# Designing a nanobody against endoribonuclease YoeB

The target, bacterial endoribonuclease YoeB: MSERRAILAPYFVEDLTFWIKNDRKVALRVKRLMDAALRDPFVGEGKPEPLKRLGPNHWSRRITDEHRLVYEVSASAVYFLQGRYHY

The starting nanobody binder, numbered sequentially along its chain: QVQLVESGGGLVQAGGSLRLSCAASGFKGKIFQLNWFRRAPGKEREFVAAIRFELDRTFYTDSVQGRFTISRDHAKNTVSLQMNSLRPEDTAVYYCAAVQIIDGKLIFYWGQGTRVTVSA

Here is the predicted structure of the unmutated complex.
């Protein structure tokens, strides 16, 4: 019960594929931020911030100036929703 | 074009119930999430409830948890907010908002709002 599962939404899978094909440095950073979110969804790398407009337990971490990792946190899982563009 | 039409607002006594509906039309592409927000007099608009269209996951602000239920009618392409055990502090204009992801950006579309008044 101390470990959350990673659940990847279809939009996120598309974003990850884009980074793997187009910019491996960014893809590796996305993976690192995912690992950090799984360890502690609320604190750590990428300046985690709540995304209140999507509802409770929605968070973002900064991938780059232009891109965010968007995820939802539950007791059992982290749902990775989006990993490209935040504007 | 894109249109969100809210209905179901009105005047109700404390402890009563109302059902709000939001009909979404004219969207190109998938809707990511549909939200209800509310604005009480003199206050900022606040999140109330949402349904994410993938897997129909629901979310509620703490003050309405257990009293409000958001649901989706896939056949009618409508989203409803069942509001039970209403309190005077639930008095507000309630807004339906649809969220799409377009070119990686979260884009919000808003309805005009429906007024809910809960009398003591």
């Amino acid at each position: 019960m101390s470990e959350r599962r990673a659940i990847l939404a279809p939009y996120f899978v598309e974003d990850l594929t884009f980074w793997i094909k187009n910019d491996r440095k960014v893809a590796l950073r996305v993976k690192r931020l995912m690992d950090a979110a799984l360890r502690d969804p609320f604190v750590g790398e990428g300046k985690p911030e709540p995304l209140k407009r999507l509802g409770p337990n929605h968070w973002s971490r900064r991938i780059t100036d232009e891109h965010r990792l968007v995820y939802e946190v539950s007791a059992s899982a982290v749902y990775f929703l989006q990993g490209r563009y935040h504007y | 074009q894109v249109q969100l039409v809210e209905s179901g607002g009105g005047l109700v006594q404390a402890g009563g119930s109302l059902r709000l509906s939001c009909a979404a039309s004219g969207f190109k592409g998938k809707i990511f999430q549909l939200n209800w927000f509310r604005r009480a007099p003199g206050k900022e608009r606040e999140f109330v409830a949402a349904i994410r269209f993938e897997l129909d996951r629901t979310f509620y602000t703490d003050s309405v948890q257990g009293r409000f239920t958001i649901s989706r009618d896939h056949a009618k392409n409508t989203v409803s907010l069942q509001m039970n055990s209403l309190r005077p502090e639930d008095t507000a204009v309630y807004y339906c908002a649809a969220v799409q992801i377009i070119d990686g950006k979260l884009i919000f579309y808003w309805g005009q709002g429906t007024r809910v008044t809960v009398s003591a």

All structures and binding effects described here are computational predictions, with no experimental measurements behind them.

1. What happens when the binder takes two replacements, Arg52 to Ile in CDR2 and Lys105 to Tyr in CDR3? It is predicted to bind more weakly than the starting design, which remains the baseline. Arg52 forms a salt bridge with target Glu72, hydrogen-bonds to target His58 and rests against target Leu81, whereas Lys105 only grazes the target. The variant cannot be placed reliably. Losing arginine's polar contacts is a plausible cause, but this trial does not separate the replacements.

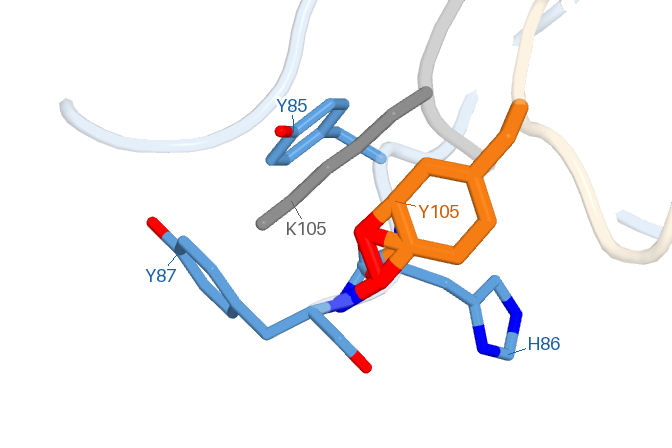
Binder Lys105 to Tyr beside target Tyr85, His86 and Tyr87, with the old side chain gray, the new one orange and target residues blue. Only one of the repeated predictions is pictured each time, with dashes for its possible hydrogen bonds; the text follows the consensus of the predictions, so the two can differ.

2. How does Leu106 to Met in CDR3 fare? Predicted binding improves greatly, and this design becomes the baseline. Leucine lies against target Leu54, while methionine keeps that contact and also reaches target Gln82 and Tyr87. Its longer, flexible, nonpolar side chain seems better able to span this patch.

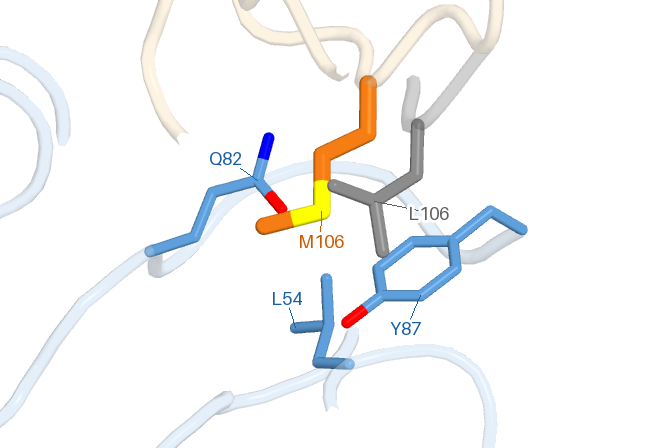
Binder Leu106 to Met with target Leu54, Gln82 and Tyr87.

3. What does Gly104 to Asp do in CDR3? The calculation strongly disfavors it. The backbone hydrogen bond to target Gln82 survives, and aspartate adds a salt bridge to target Arg84 and packing against target Tyr85. However, its negative charge sits close to target Asp15, and binder Phe32 loses contact with target Leu81. These costs may outweigh the gains.

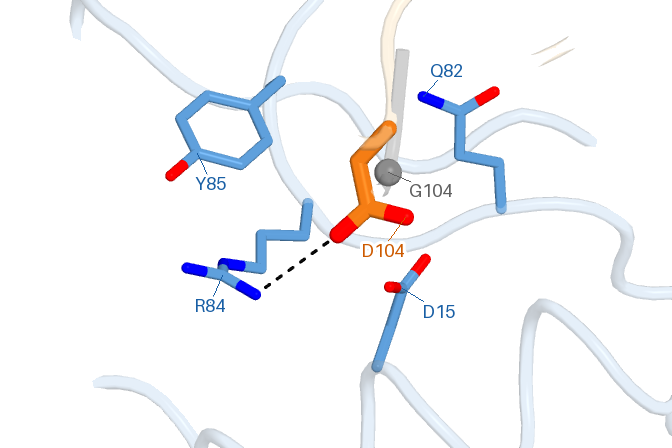
Binder Gly104 to Asp among target Asp15, Gln82, Arg84 and Tyr85.

4. Does Phe32 to Leu in CDR1 alter binding? This variant is predicted to bind more weakly. Phenylalanine touches target Tyr11 and Leu81, but leucine retains only Tyr11. The aromatic ring appears to bridge these residues, and a new contact between binder Val99 and target Leu54 evidently does not compensate.

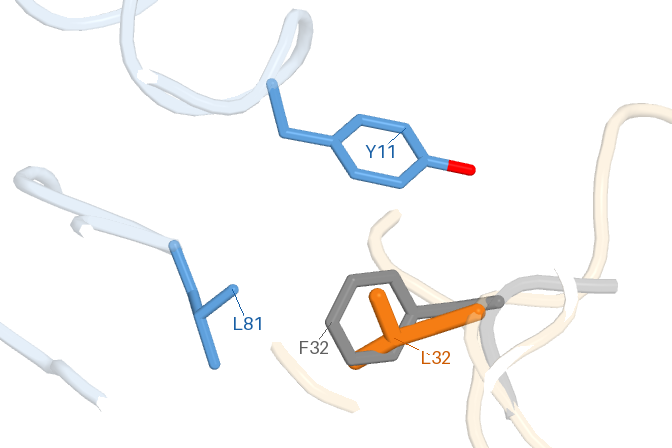
Binder Phe32 to Leu beside target Tyr11 and Leu81.

5. What follows from Arg52 to Glu in CDR2? Binding is predicted to be much weaker, and no dependable bound structure emerges. The replacement puts a negative charge where arginine pairs with target Glu72, probably turning attraction into repulsion. The shorter side chain may also give up arginine's contacts with target His58 and Leu81.

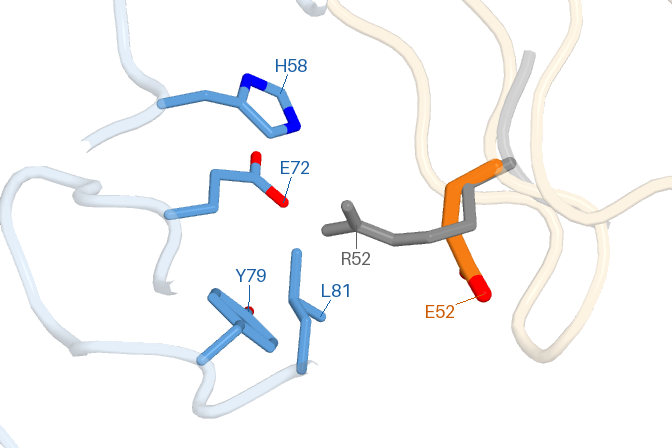
Binder Arg52 to Glu with target His58, Glu72, Tyr79 and Leu81.

6. How does Gly104 to Gln compare with the baseline? It is predicted to impair binding. Glutamine preserves the backbone bond to target Gln82, adds a hydrogen bond to target Glu14 and leans on target Arg84 and Tyr85. These contacts do not explain the loss. Since aspartate also fares poorly, the loop may prefer glycine's small size or backbone freedom.

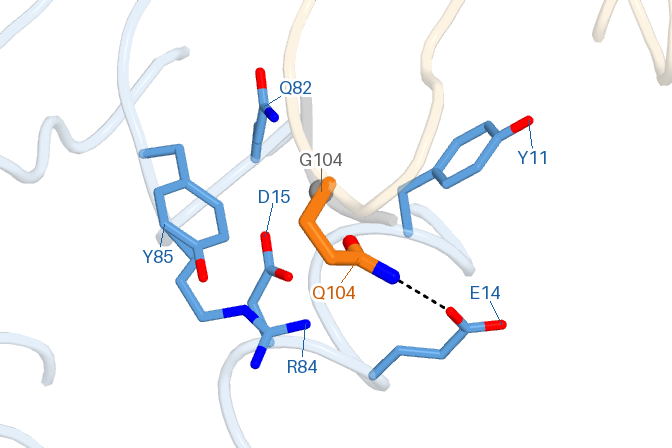
Binder Gly104 to Gln near target Glu14, Gln82, Arg84 and Tyr85.

7. What comes of pairing Leu55 to Asp in CDR2 with Lys105 to Arg in CDR3? The variant is predicted to bind more tightly, and both replacements enter the baseline. Leu55 has no lasting target contact, and aspartate only brushes target Tyr79. Arginine lies against target Tyr85, as lysine does in the preceding baseline, while binder Arg52 loses its hydrogen bond to target His58. The contacts leave the gain unexplained, and neither replacement can take sole credit.

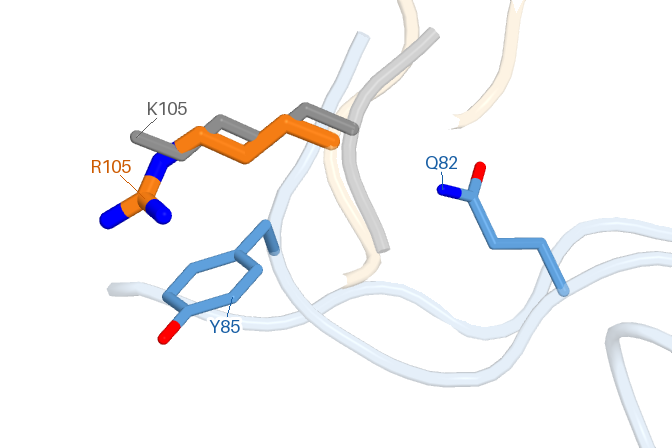
Binder Lys105 to Arg beside target Gln82 and Tyr85.

8. What is the effect of Arg57 to Ile in CDR2 with Val99 to Leu in CDR3? The pair is strongly disfavored by the calculation. Arg57 forms a salt bridge with target Glu72 and both hydrogen-bonds to and rests on target Tyr79, while Val99 merely skims target Leu54. Isoleucine cannot supply those polar interactions, a likely cost, although the variant's placement is uncertain and Leu99 may contribute.

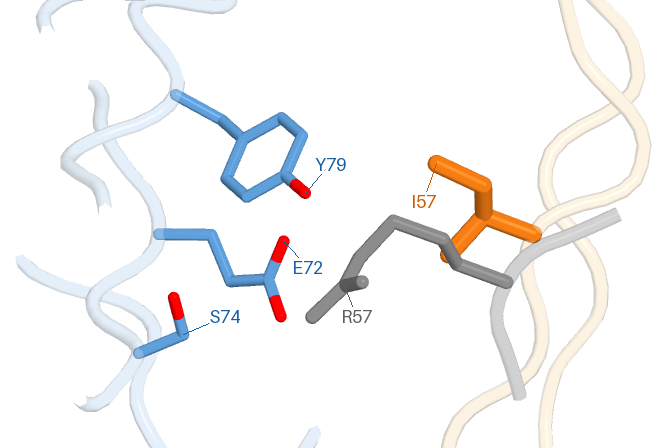
Binder Arg57 to Ile with target Glu72, Ser74 and Tyr79.

9. How does the design respond to Gln33 to Arg in CDR1? It is predicted to bind far more weakly. Arginine keeps the hydrogen bond to the backbone of target Leu54, adds packing there and bonds to target His58. Meanwhile, binder Arg52 loses contact with target Leu81, and binder Arg57 loses its hydrogen bond to target Tyr79. Another long, positive side chain may disturb the arginines already in place.

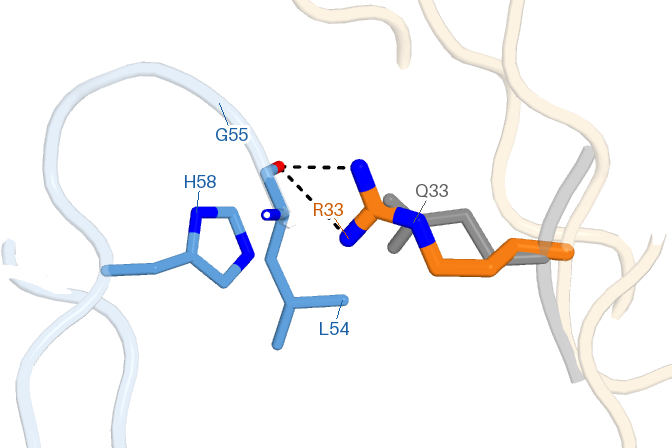
Binder Gln33 to Arg near target Leu54, Gly55 and His58.

10. What do Asp103 to Arg and Phe108 to Trp do together in CDR3? Predicted binding is essentially unchanged, so the baseline stays. Either residue at position 103 only grazes target Arg84 and Tyr85. Tryptophan keeps phenylalanine's contact with target Arg53 and extends to target Leu54. Elsewhere, binder Arg52 regains its bond to target His58 but leaves target Leu81, and binder Arg57 loses its bond to target Tyr79. Gains and losses may cancel.

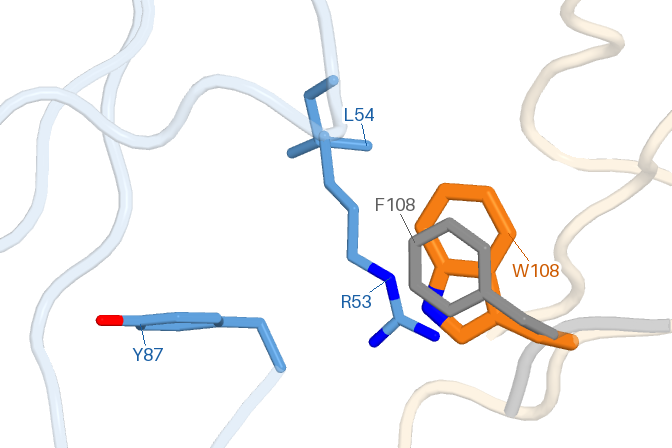
Binder Phe108 to Trp beside target Arg53, Leu54 and Tyr87.

11. What if Arg57 to Gly and Phe59 to Tyr in CDR2 join Gly104 to Asn and Phe108 to Tyr in CDR3? The combination is predicted to impair binding severely, and its contacts cannot be assigned reliably. It removes the Arg57 side chain that engages target Glu72 and Tyr79, gives up glycine at position 104 and adds hydroxyl groups to interface rings. Any of these could contribute.

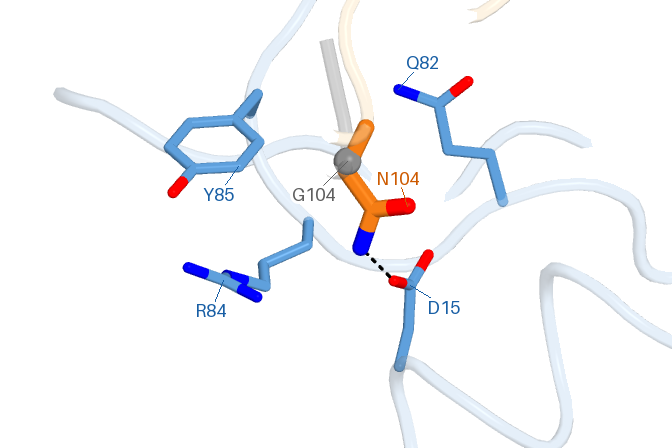
Binder Gly104 to Asn among target Asp15, Gln82, Arg84 and Tyr85.

12. Does Lys30 to Pro in CDR1 alter binding? The calculation shows no clear preference, and the baseline keeps lysine. Both residues make only glancing contact with target Tyr11, which may be why losing a charge and restricting the backbone matter little here.

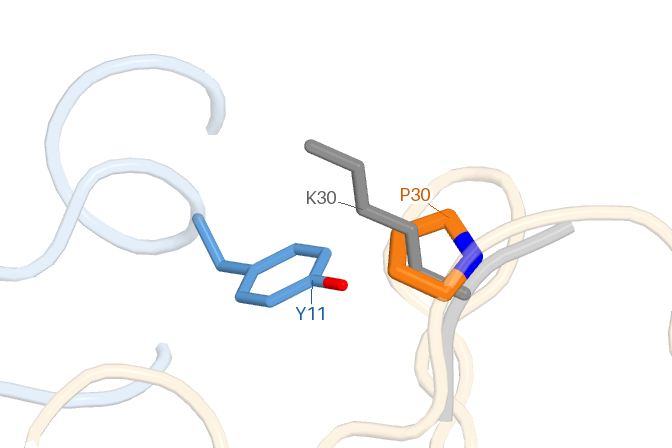
Binder Lys30 to Pro near target Tyr11.

13. How do Asn35 to Arg in CDR1 and Phe59 to Tyr in CDR2 fare? Much weaker binding is predicted, without a trustworthy bound arrangement. Asn35 hydrogen-bonds to the backbone of target Arg53, and Phe59 covers target Pro56, His58 and Glu72. Arginine may be too long for that backbone bond, or tyrosine's hydroxyl may fit poorly; this trial cannot distinguish them.

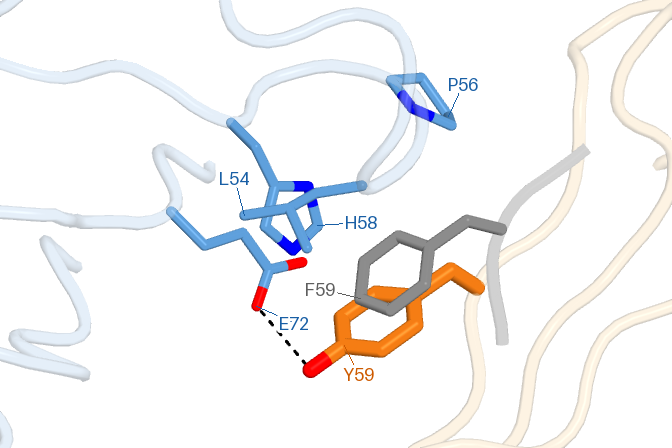
Binder Phe59 to Tyr with target Leu54, Pro56, His58 and Glu72.

14. What results from Arg52 to Leu and Phe59 to Trp in CDR2, plus Ile101 to Leu and Phe108 to Gln in CDR3? The calculation heavily disfavors the set and cannot settle on a placement. Arg52's salt bridge to target Glu72 is no longer possible, and the side chains meeting target Pro56, Tyr11 and Arg53 all change shape. The result agrees with the other Arg52 replacements without isolating a cause.

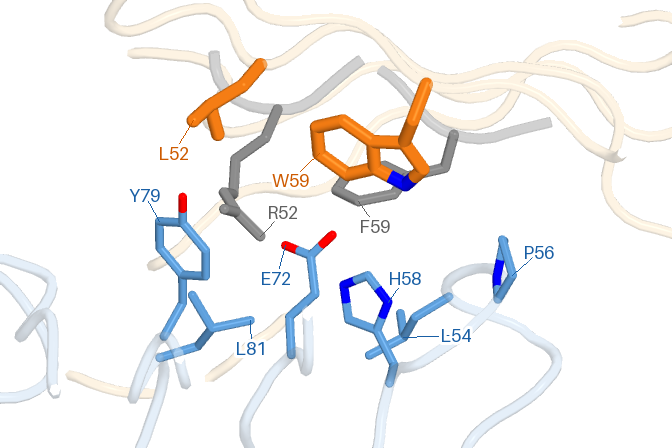
Binder Phe59 to Trp and Arg52 to Leu near target Pro56, His58, Glu72 and Leu81.

15. What if Lys30 to Pro in CDR1 accompanies Val99 to Ile, Asp103 to Arg and Phe108 to Trp in CDR3? This set is favored by the calculation, and all four enter the baseline. Trp108 adds packing against target Leu54, while positions 30, 99 and 103 remain marginal contacts. Binder Arg52 recovers its hydrogen bond to target His58 as binder Arg57 loses its own to target Tyr79. Only Ile99 is absent from the neutral trials 10 and 12, but the gain could also arise from the combination.

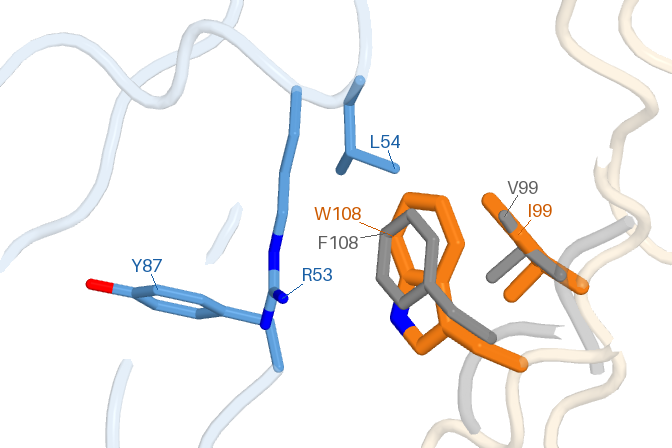
Binder Phe108 to Trp and Val99 to Ile with target Arg53, Leu54 and Tyr87.

16. What happens with Pro30 to Glu and Asn35 to Leu, both in CDR1? The variant is predicted to bind far more weakly, and its position on the target is unresolved. Pro30 hardly meets target Tyr11, whereas Asn35 bonds to the backbone of target Arg53. Leucine's side chain cannot hydrogen-bond, making it the likelier cause, though glutamate is not excluded.

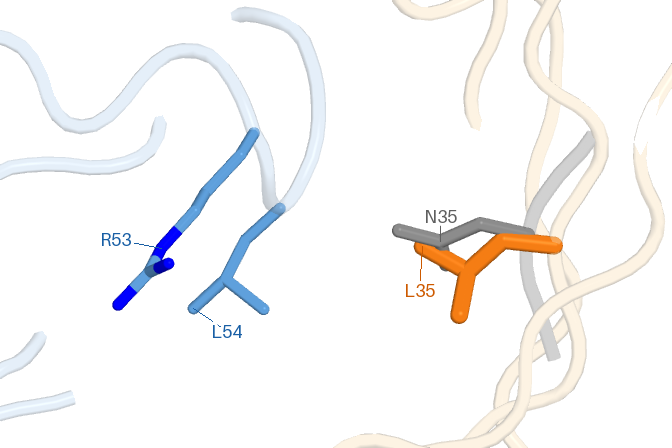
Binder Asn35 to Leu, overlaid on the earlier design's pose, beside target Arg53 and Leu54.

17. How does Trp108 to Phe in CDR3 compare with the baseline? This reversal is predicted to impair binding. The smaller ring still meets target Arg53 but no longer reaches target Leu54, although binder Arg57 regains its hydrogen bond to target Tyr79. The trial isolates a benefit of tryptophan in this baseline, probably from its broader packing surface.

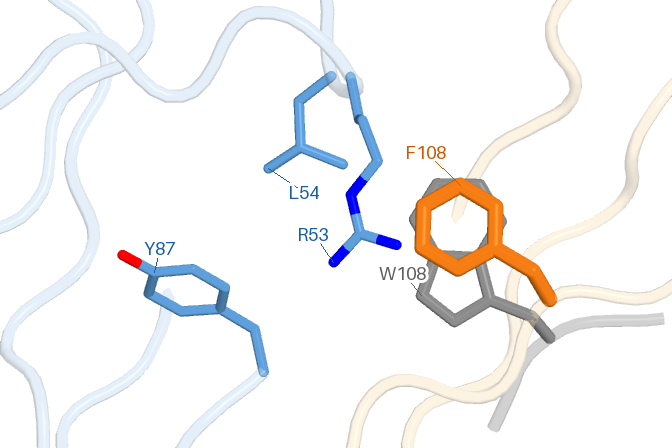
Binder Trp108 to Phe with target Arg53, Leu54 and Tyr87.

18. What does Ala50 to Arg do in CDR2? Predicted binding falls sharply, with no reliable model of the complex. Alanine only just reaches target Leu54, but light contact need not mean spare room. A long, charged side chain may crowd this part of the interface.

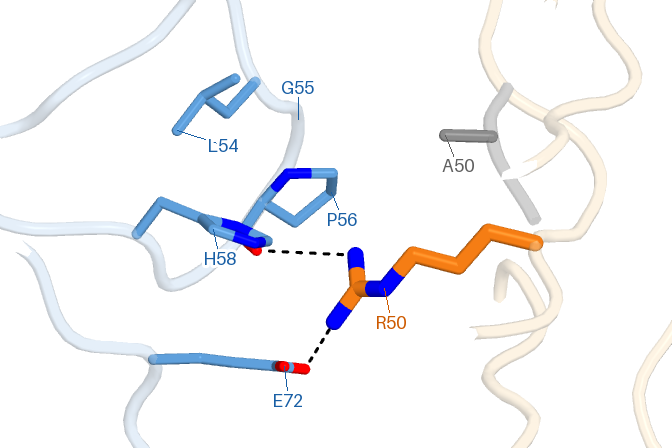
Binder Ala50 to Arg near target Leu54, Gly55, Pro56, His58 and Glu72.

19. What follows from Arg103 to Asp and Met106 to Leu in CDR3? Restoring these starting residues is strongly disfavored by the calculation. Position 103 remains peripheral, while Leu106 keeps target Gln82 and Tyr87 but loses target Leu54. Aspartate may contribute, but together with trial 2 this suggests that leucine covers only part of the patch that methionine spans.

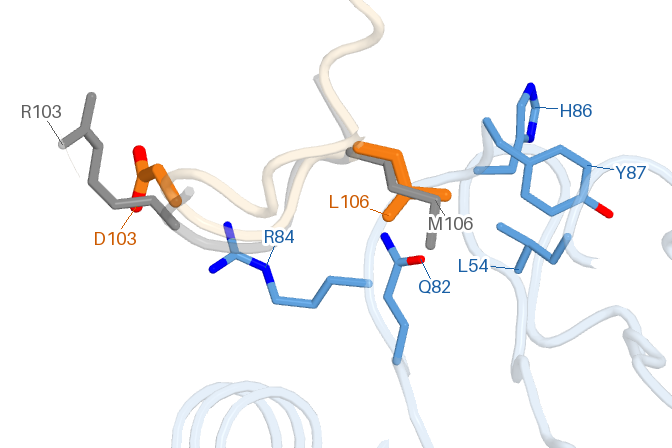
Binder Met106 to Leu and Arg103 to Asp with target Leu54, Gln82, Arg84, His86 and Tyr87.

The best design overall comes from trial 15 and is predicted to bind far more tightly than the start, with a confidently modelled interface. It carries Lys30 to Pro, Leu55 to Asp, Val99 to Ile, Asp103 to Arg, Lys105 to Arg, Leu106 to Met and Phe108 to Trp.

Its sequence: QVQLVESGGGLVQAGGSLRLSCAASGFKGPIFQLNWFRRAPGKEREFVAAIRFEDDRTFYTDSVQGRFTISRDHAKNTVSLQMNSLRPEDTAVYYCAAIQIIRGRMIWYWGQGTRVTVSA

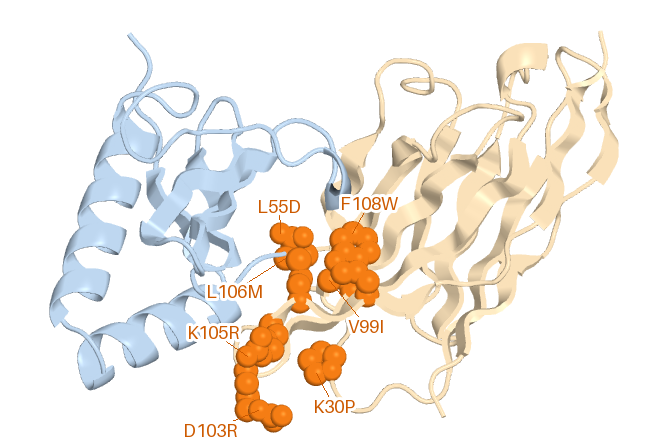
The final complex, with the target pale blue, the binder pale orange and side chains that differ from the start as orange spheres.

Against YoeB, the predictions favor broad nonpolar coverage around target Leu54. Flexible Met106 in the binder links it with target Gln82 and Tyr87, and the large Trp108 ring links it with target Arg53. They also favor positive arginines at binder positions 52 and 57 facing target Glu72, aromatic Phe32 across target Tyr11 and Leu81, and neutral, polar Gln33 and Asn35 bonding to the target backbone. Binder Phe37, Phe47, Phe59, Ile101 and Arg105 complete the packing, though none is tested alone.

The calculations argue against removing the binder's Arg52 or Arg57, adding arginine at positions 33 or 50, or replacing Gly104, especially with a negative side chain near target Asp15. Extra contacts alone do not ensure tighter predicted binding, particularly when they displace existing ones.